The target is a PilT protein-like protein from Pseudomonadota.

Target sequence: MIVLDTNLLLRYLLNDDVGQARRVARLLETSSQITVTPTIVLELVWVLECSDCSRAEIAVALRHVLGLPNMRLPNEAALYRAVQWFERGLDFADALHLGLSPATATLMSFDKDFASKAKRAEAFPMVALCPAR

Starting binder sequence: RRRIPELYPDNEEEVVRIQLGYARFVARSIRIGVATEDDYEYLRKYGALNGMEDLSDEEIVAEVLAQ

Predicted complex (target, then binder):
């Protein structure tokens, strides 16, 4: 099993260096099992956002990568939900925080935008604002 | 304007690869119980375009994941 670093995923997705992109494609084809960690996915989204990719473009790229046939994800449901909530307007970091939280929990925050966007996306667990007292 | 080759594929083979990865994500989301209504709509459209119009949702999922 191999773990794919963010820069390999970027070469595969952007294909801005044909030689390196071909090397990554071959690695994906010859490996029996591949994986990514939640933090690698978080970094990938950050870099794509900084590269002026739209939310819709990033979502397509994420679905493609996470849907690779030899992809094995220890946090599959969390990552899948994070992508779906991101598509619905949550920042990806916030979506990932919720996806990795126990479903029976309440995520406490000072961020009113996070709470509002999570409610609109129908994400879980609930995001509640830290009480004044 | 910079194009992202994976999001703007240059040939039929790249289009097929992107579509299959996306379709596998959708099929997997249904199998593990996290799919949205949009995912089911995508699956049915994918099935119709690929000669699976008479198959149930679960049968289409099985076909996609077998690829």
């Amino acid at each position: 099993m191999i773990v794919l670093d963010t820069n390999l995923l970027l070469r595969y997705l952007l294909n801005d260096d044909v030689g390196q992109a071909r090397r990554v494609a071959r690695l994906l084809e010859t490996s029996s099992q591949i994986t990514v960690t939640p933090t690698i996915v978080l970094e990938l989204v950050w870099v794509l956002e900084c590269s002026d990719c739209s939310r819709a473009e990033i979502a397509v790229a994420l679905r493609h990568v996470l849907g690779l046939p030899n992809m094995r994800l220890p946090n599959e449901a969390a990552l899948y939900r994070a992508v779906q909530w991101f598509e619905r307007g949550l920042d990806f970091a916030d979506a990932l925080h919720l996806g990795l939280s126990p479903a029976t929990a309440t995520l406490m925050s000072f961020d009113k935008d996070f709470a509002s966007k999570a409610k609109r996306a129908e994400a879980f667990p609930m995001v509640a604002l830290c009480p004044a007292r | 304007r910079r194009r992202i080759p994976e999001l703007y594929p240059d040939n039929e083979e790249e289009v097929v690869r992107i579509q299959l990865g996306y379709a596998r994500f959708v099929a997997r989301s249904i199998r593990i119980g996290v799919a949205t209504e949009d995912d089911y709509e995508y699956l049915r459209k994918y099935g119709a375009l690929n000669g699976m119009e008479d198959l149930s949702d679960e049968e289409i999922v099985a076909e996609v994941l077998a690829q």

Every structure and binding effect described here is a computational prediction, not a measurement.

## Design 1: p.Ala35His

The starting binder is the first template, the best design so far on which edits are made. The edit p.Ala35His replaces a loop alanine that only grazes target Gln84. The variant is predicted to bind more weakly than the template and is set aside.

Histidine makes no better contact, while binder Thr36 and Asp39 lose their hold on Gln84 and binder Glu6 loses its backbone hydrogen bond to target Leu13. The bulky ring may disturb its loop.

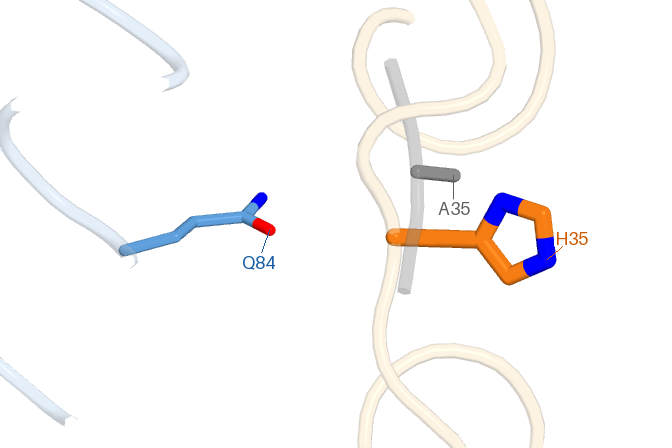
The edit p.Ala35His beside target Gln84, with the old side chain in gray, the new one in orange and target residues in blue. In every panel, a dashed line is a polar contact in that particular model; a bond that most other predictions lack is treated as absent in the text.

## Design 2: p.Leu7Val

Leu7, in the binder's N-terminal loop, rests against target Glu57, Val60 and Ala61. The binding outlook for p.Leu7Val is likely neutral, and the template stays.

Valine no longer reaches Glu57 but still meets Val60 and Ala61, suggesting that this nonpolar pair matters most.

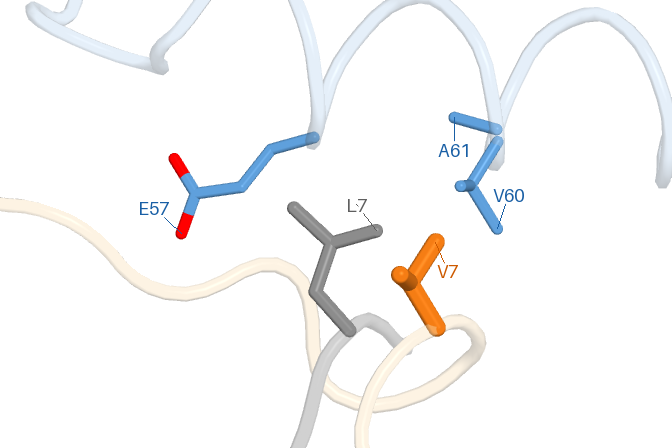
The edit p.Leu7Val with target Glu57, Val60 and Ala61.

## Design 3: p.Ile4Val and p.Arg24Glu

Binder loop residue Ile4 packs against target Leu13 and Cys53. Arg24, in the binder's first helix, lies against target Gly67 and Pro69 and hydrogen-bonds to the Gly67 backbone. For p.Ile4Val with p.Arg24Glu, the model expects binding to fall sharply, so neither is kept.

Val4 merely brushes target Cys53 and Glu57. Glu24 keeps the packing but cannot donate the hydrogen bond, although binder Arg28 now bonds to that stretch of backbone. Either edit could be responsible.

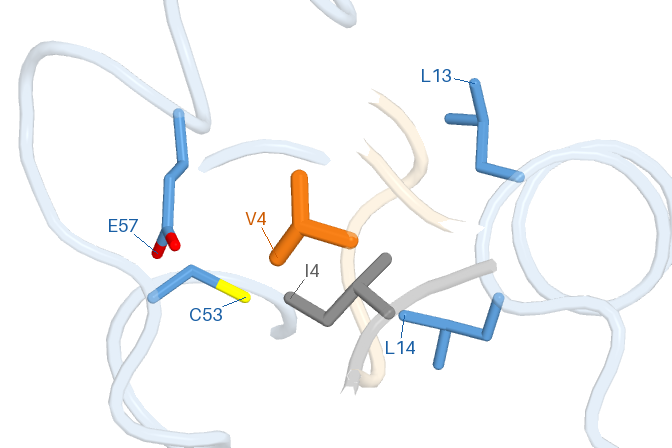
The edit p.Ile4Val with target Leu13, Leu14, Cys53 and Glu57.

## Design 4: p.Glu6Gln

Glu6, in the binder's N-terminal loop, packs against target Leu13 and shares a backbone hydrogen bond with it. With p.Glu6Gln in place, predicted binding is stronger, and this variant becomes the template.

Glutamine keeps both interactions and adds packing against target Tyr12, while binder Ile4 reaches target Ala61. A neutral amide of similar size probably settles against these largely nonpolar residues more easily than a carboxylate, which is costly to strip of water.

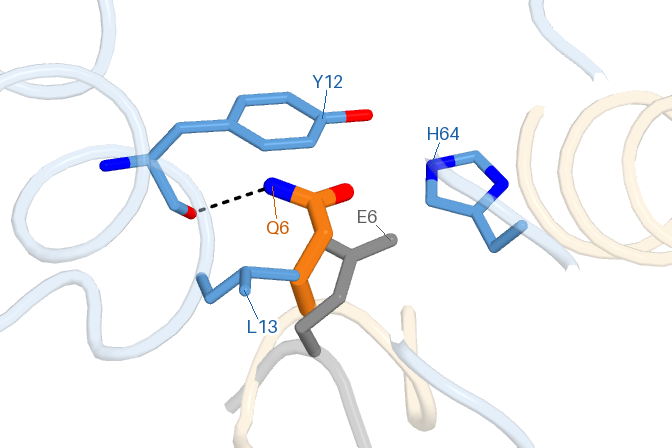
The edit p.Glu6Gln with target Tyr12, Leu13 and His64.

## Design 5: p.Arg1Ile and p.Tyr22Leu

Binder Arg1 forms a salt bridge with target Asp52, and Tyr22, in the first helix, leans on target Val60 and Arg63. The pair p.Arg1Ile and p.Tyr22Leu is classed as strongly affinity-reducing in the prediction and is dropped.

Ile1 finds no stable partner, whereas Leu22 keeps the tyrosine's contacts and adds target His64. The binder shifts, and its Arg2 leaves target Asp52 and Cys53. Losing the salt bridge may loosen the N-terminus, but the edits are not tested separately.

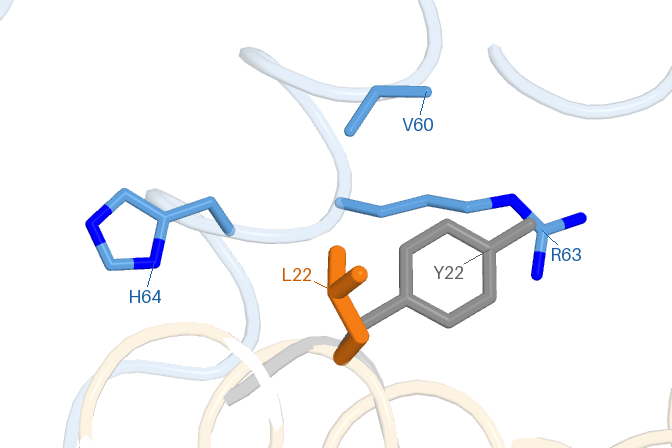
The edit p.Tyr22Leu with target Val60, Arg63 and His64.

## Design 6: p.Gln6Asp and p.Ser29Gly

Binder Gln6 lies against target Tyr12 and Leu13, and Ser29, in the first helix, touches target Tyr80. Together, p.Gln6Asp and p.Ser29Gly render the binder much less potent at binding in the model. The template is unchanged.

Asp6 has no lasting contact, Gly29 hardly reaches Tyr80, and binder Arg2 and Ile4 lose backbone hydrogen bonds to the target. A short, charged side chain plausibly suits the Leu13 patch poorly, though glycine may also destabilize the helix.

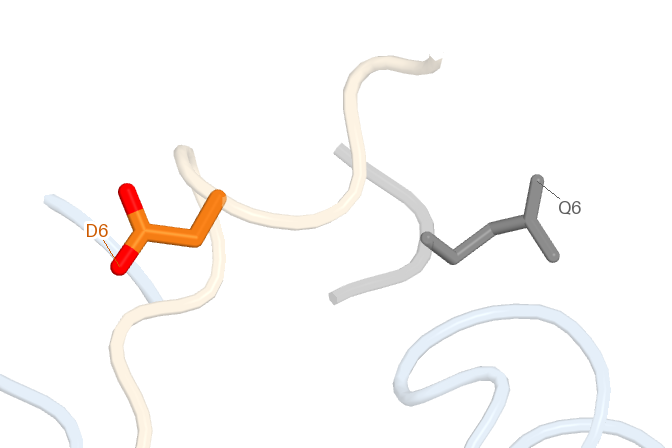
The edit p.Gln6Asp, with the old binder laid onto the new pose and no target residue close enough to draw.

## Design 7: p.Ile18Val

Ile18, in the binder's first helix, packs against target His64. Compared with the template, the p.Ile18Val variant is predicted to bind more tightly, and it is carried forward.

Valine, shorter by a methylene group, touches the same histidine. The contacts do not explain the gain.

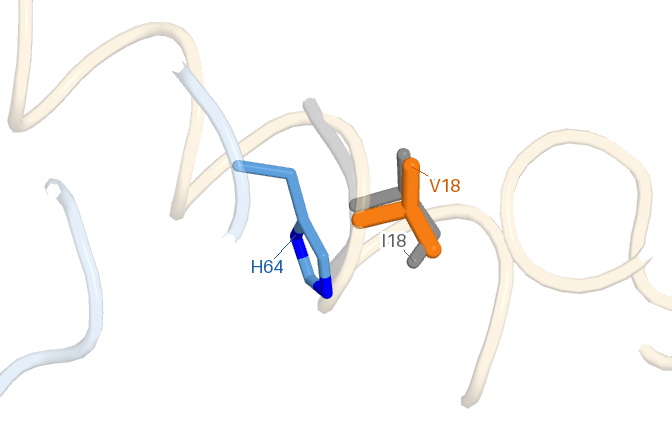
The edit p.Ile18Val beside target His64.

## Design 8: p.Leu7Glu

Binder Leu7 now covers target Val60 and Ala61. The predicted binding outlook for p.Leu7Glu is strongly negative, and the edit is discarded.

Glutamate makes no steady contact, and binder Arg1, Arg2 and Ile4 lose backbone hydrogen bonds to target Asp52 or Glu57. Unlike valine, it offers a charge to a nonpolar patch, and nearby Glu57 may repel it. Position 7 appears to anchor the surrounding loop.

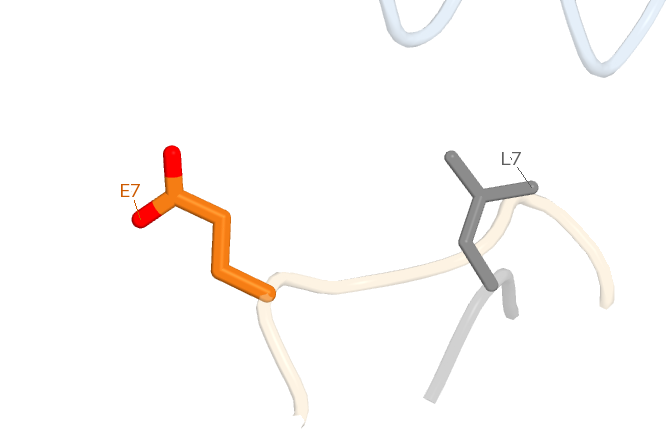
The edit p.Leu7Glu, with the old binder laid onto the new pose and no target residue near enough to show.

## Design 9: p.Val16Ala and p.Gly21Tyr

Both positions lie in the binder's first helix. Val16 has no consistent target contact, and Gly21 only skims target Arg63, His64 and Gly67. For p.Val16Ala with p.Gly21Tyr, the model expects binding to rise, and both enter the template.

Ala16 remains out of contact, while Tyr21 packs against target His64, Leu68 and Pro69. The N-terminal loop also adjusts: binder Leu7 reaches His64, and Ile4 trades target Ile58 and Ala61 for Leu48. The ring probably fills space that glycine leaves empty, but both edits also favor helix formation, so the credit cannot be assigned.

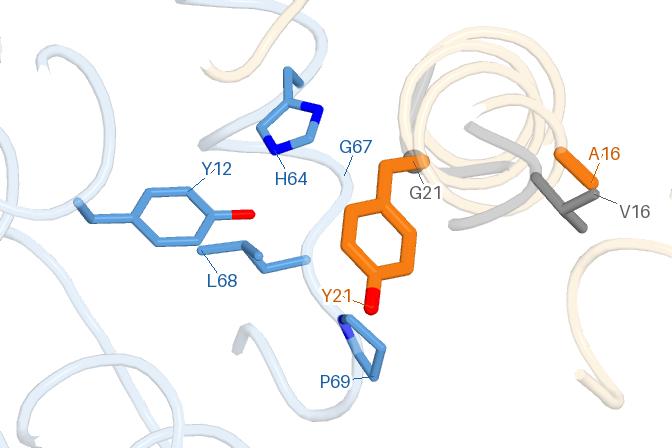
The edits p.Gly21Tyr and p.Val16Ala with target Tyr12, His64, Gly67, Leu68 and Pro69.

## Design 10: p.Tyr22His

Binder Tyr22 spans target Val60 and Arg63. With p.Tyr22His in place, computed binding is about the same, so the template stands.

The smaller ring keeps Arg63 but misses Val60, and binder Ile32 picks up target Tyr80. The Val60 contact seems dispensable at this position.

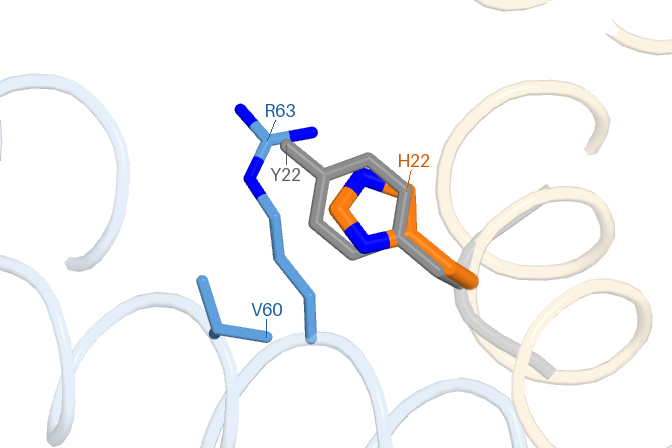
The edit p.Tyr22His with target Val60 and Arg63.

## Design 11: p.Tyr21Gln and p.Arg24Lys

Binder Tyr21 covers target His64, Leu68 and Pro69, while Arg24 touches target Gly67 and hydrogen-bonds to its backbone. The prediction classes p.Tyr21Gln with p.Arg24Lys as affinity-reducing, and neither is retained.

Gln21 bonds to the His64 backbone and packs against His64, Gly67 and Leu68, but loses Pro69. Lys24 touches Gly67 without the hydrogen bond. The new polar contact apparently fails to make up for losing the ring, the arginine's bond, or both.

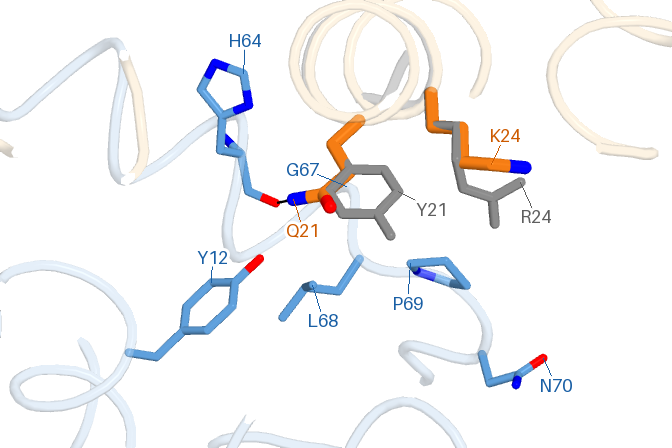
The edits p.Tyr21Gln and p.Arg24Lys with target Tyr12, His64, Gly67, Leu68, Pro69 and Asn70.

## Design 12: p.Arg2Glu

Binder loop residue Arg2 packs against target Leu14 and Cys53 and shares a backbone hydrogen bond with target Asp52. In the model, p.Arg2Glu renders the binder neither more nor less potent at binding, and it is not adopted.

Glutamate gives up these contacts and just brushes target Glu57. Since even charge reversal is tolerated, Arg2 probably contributes less than its contacts suggest.

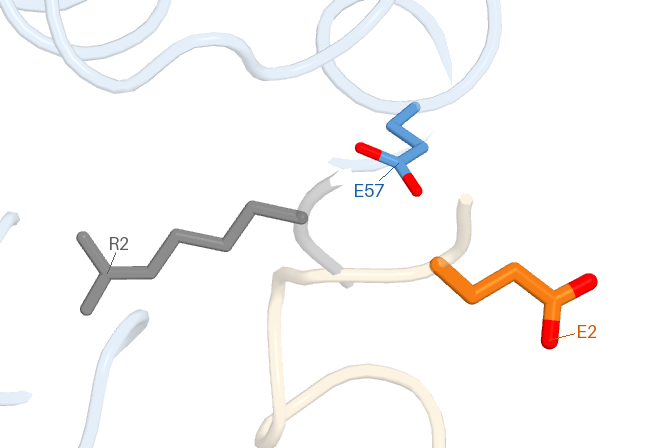
The edit p.Arg2Glu near target Glu57, with the old binder laid onto the new pose.

## Design 13: p.Phe25Lys

Phe25, in the binder's first helix, nestles among target Arg63, Leu66, Tyr80 and Val83. The p.Phe25Lys variant is predicted to bind far more weakly than the template and is abandoned.

No reliable binding arrangement emerges, so its contacts cannot be described. Lysine would place a positive charge in a mostly hydrophobic pocket bordered by Arg63, which probably removes a central anchor.

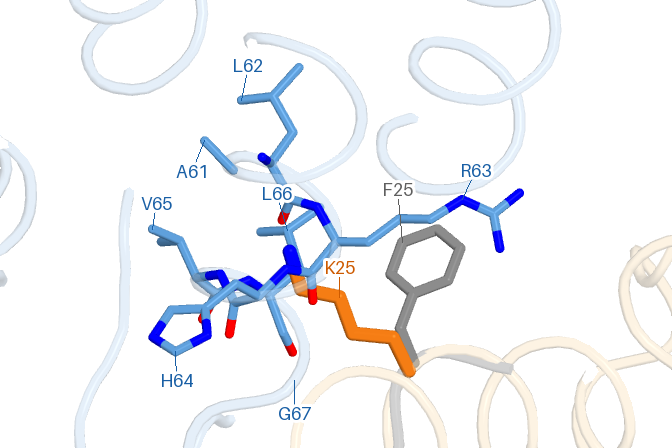
The p.Phe25Lys variant laid onto the template's pose, with target residues Ala61 through Gly67.

## Design 14: p.Arg2Gln and p.Phe25Pro

These edits replace binder Arg2, beside target Leu14, Asp52 and Cys53, and Phe25 in its pocket. The binding outlook for p.Arg2Gln with p.Phe25Pro is likely negative, and the template remains.

Gln2 retains only the backbone bond to Asp52. Pro25 touches target Arg63, Gly67 and Tyr80 but misses Leu66 and Val83, and binder Val18 leaves target His64. Given the tolerance at position 2, proline is the likelier cause: it underfills the pocket and tends to distort helices.

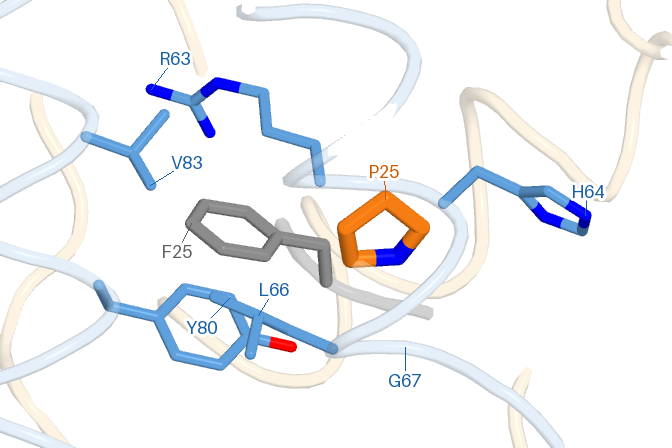
The edit p.Phe25Pro with target Arg63, His64, Leu66, Gly67, Tyr80 and Val83.

## Design 15: p.Ile32Ala

Ile32, late in the binder's first helix, rests on target Glu76 and Ala77. For p.Ile32Ala, the model expects binding to hold, and isoleucine stays.

Alanine touches Glu76 and target Tyr80. Binder Arg28 exchanges its Glu76 salt bridge for hydrogen bonds to the backbone of target Leu66 and Leu68, which may offset the lost bulk.

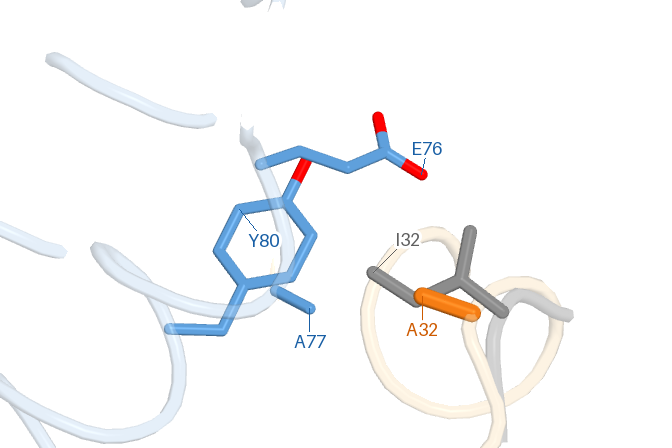
The edit p.Ile32Ala with target Glu76, Ala77 and Tyr80.

## Design 16: p.Arg3Lys and p.Leu7Lys

In the binder's N-terminal loop, Arg3 scarcely touches target Glu57, while Leu7 packs against target Val60, Ala61 and His64. With p.Arg3Lys and p.Leu7Lys in place, predicted binding is much weaker, and both are left behind.

Lys3 only grazes target Leu14 and Glu57, and Lys7 only Glu57. Binder Arg2 and Ile4 lose their backbone hydrogen bonds to the target. The resemblance to p.Leu7Glu suggests that position 7 accepts neither charge, although the edits are not separated here.

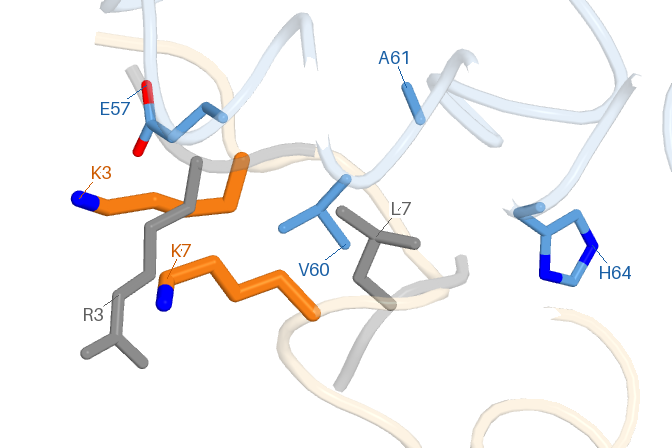
The edits p.Leu7Lys and p.Arg3Lys with target Glu57, Val60, Ala61 and His64.

## Design 17: p.Arg3Thr

Binder Arg3 has just a glancing contact with target Glu57. The edit p.Arg3Thr is predicted to be affinity-neutral and is not carried forward.

Threonine makes the same faint contact. This tolerance further implicates position 7 in the preceding design.

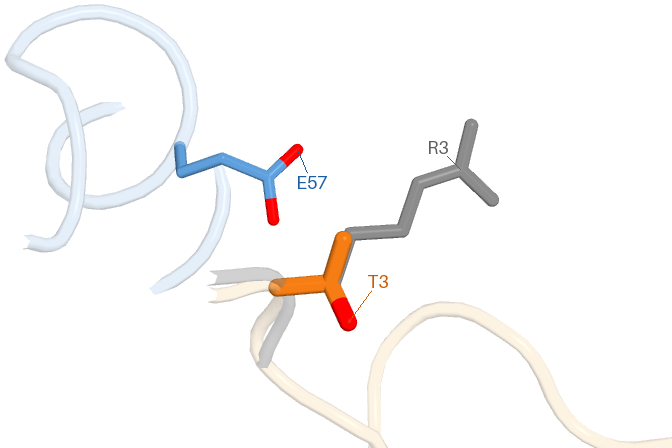
The edit p.Arg3Thr beside target Glu57.

## Design 18: p.Arg2Lys and p.Phe25Tyr

Binder Arg2 meets target Leu14, Asp52 and Cys53, and Phe25 meets target Arg63, Leu66, Tyr80 and Val83. Together, p.Arg2Lys and p.Phe25Tyr leave the binder's modelled potency about level, so the template is kept.

Lys2 holds Asp52 and Cys53. Tyr25 keeps the pocket contacts except Val83, while binder Asp39 loses its salt bridge to Arg63 and hydrogen bond to target Gln84. An aromatic ring seems sufficient, with no evident benefit from the hydroxyl.

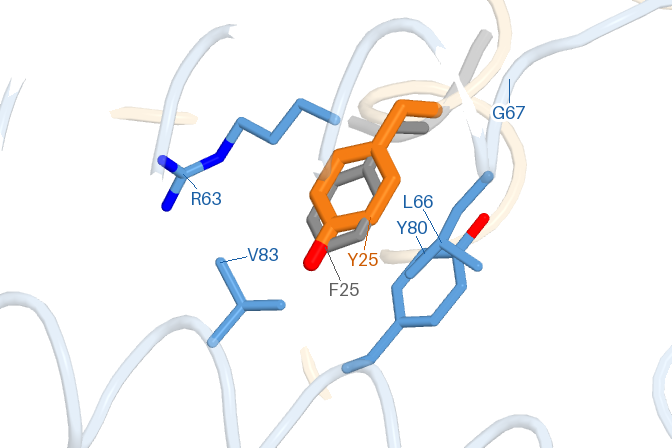
The edit p.Phe25Tyr with target Arg63, Leu66, Gly67, Tyr80 and Val83.

## Design 19: p.Tyr22Ile

Binder Tyr22 again starts against target Val60 and Arg63. The p.Tyr22Ile variant and the template are predicted to bind about equally, and tyrosine stays.

Isoleucine keeps Arg63 and swaps Val60 for target His64. Position 22 apparently needs no ring, which hints, without proving it, that p.Arg1Ile drives the loss in design 5.

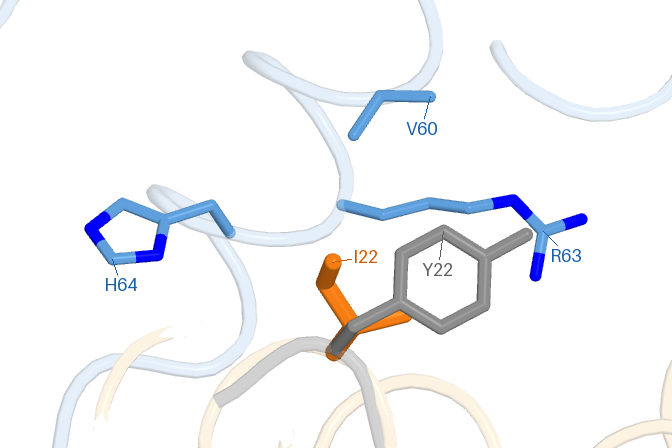
The edit p.Tyr22Ile with target Val60, Arg63 and His64.

## The final design

The best overall is design 9, which carries p.Glu6Gln, p.Val16Ala, p.Ile18Val and p.Gly21Tyr. It is predicted to bind far better than the starting binder, with a confidently modelled interface.

Final binder sequence: RRRIPQLYPDNEEEVARVQLYYARFVARSIRIGVATEDDYEYLRKYGALNGMEDLSDEEIVAEVLAQ

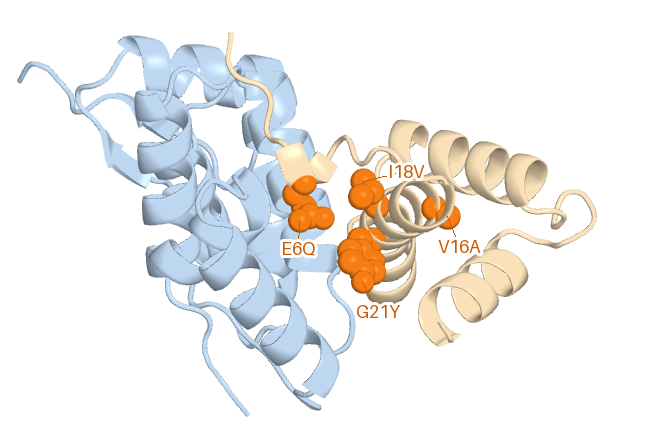
The final complex, with the target in pale blue, the binder in pale orange and side chains that differ from the start as orange spheres.

## What the target asks of a binder

The predictions favor hydrophobic anchors at binder positions 7 and 25: leucine or valine over target Val60 and Ala61, and an aromatic ring in the pocket lined by target Arg63, Leu66 and Tyr80. They also favor neutral Gln6 against target Tyr12 and Leu13, and Val18 against target His64.

With less certainty, because the evidence comes from paired edits, they support Tyr21 over target Leu68 and Pro69, Arg24 bonding to the target's Gly67 backbone, and keeping Arg1 and Ile4. Binder positions 2, 3, 22 and 32 tolerate change despite lying at the interface.

The predictions argue against a charge at binder position 7, an acid at 6, lysine or proline at 25, and histidine at 35. Above all, they favor keeping charged side chains off the target's nonpolar patches.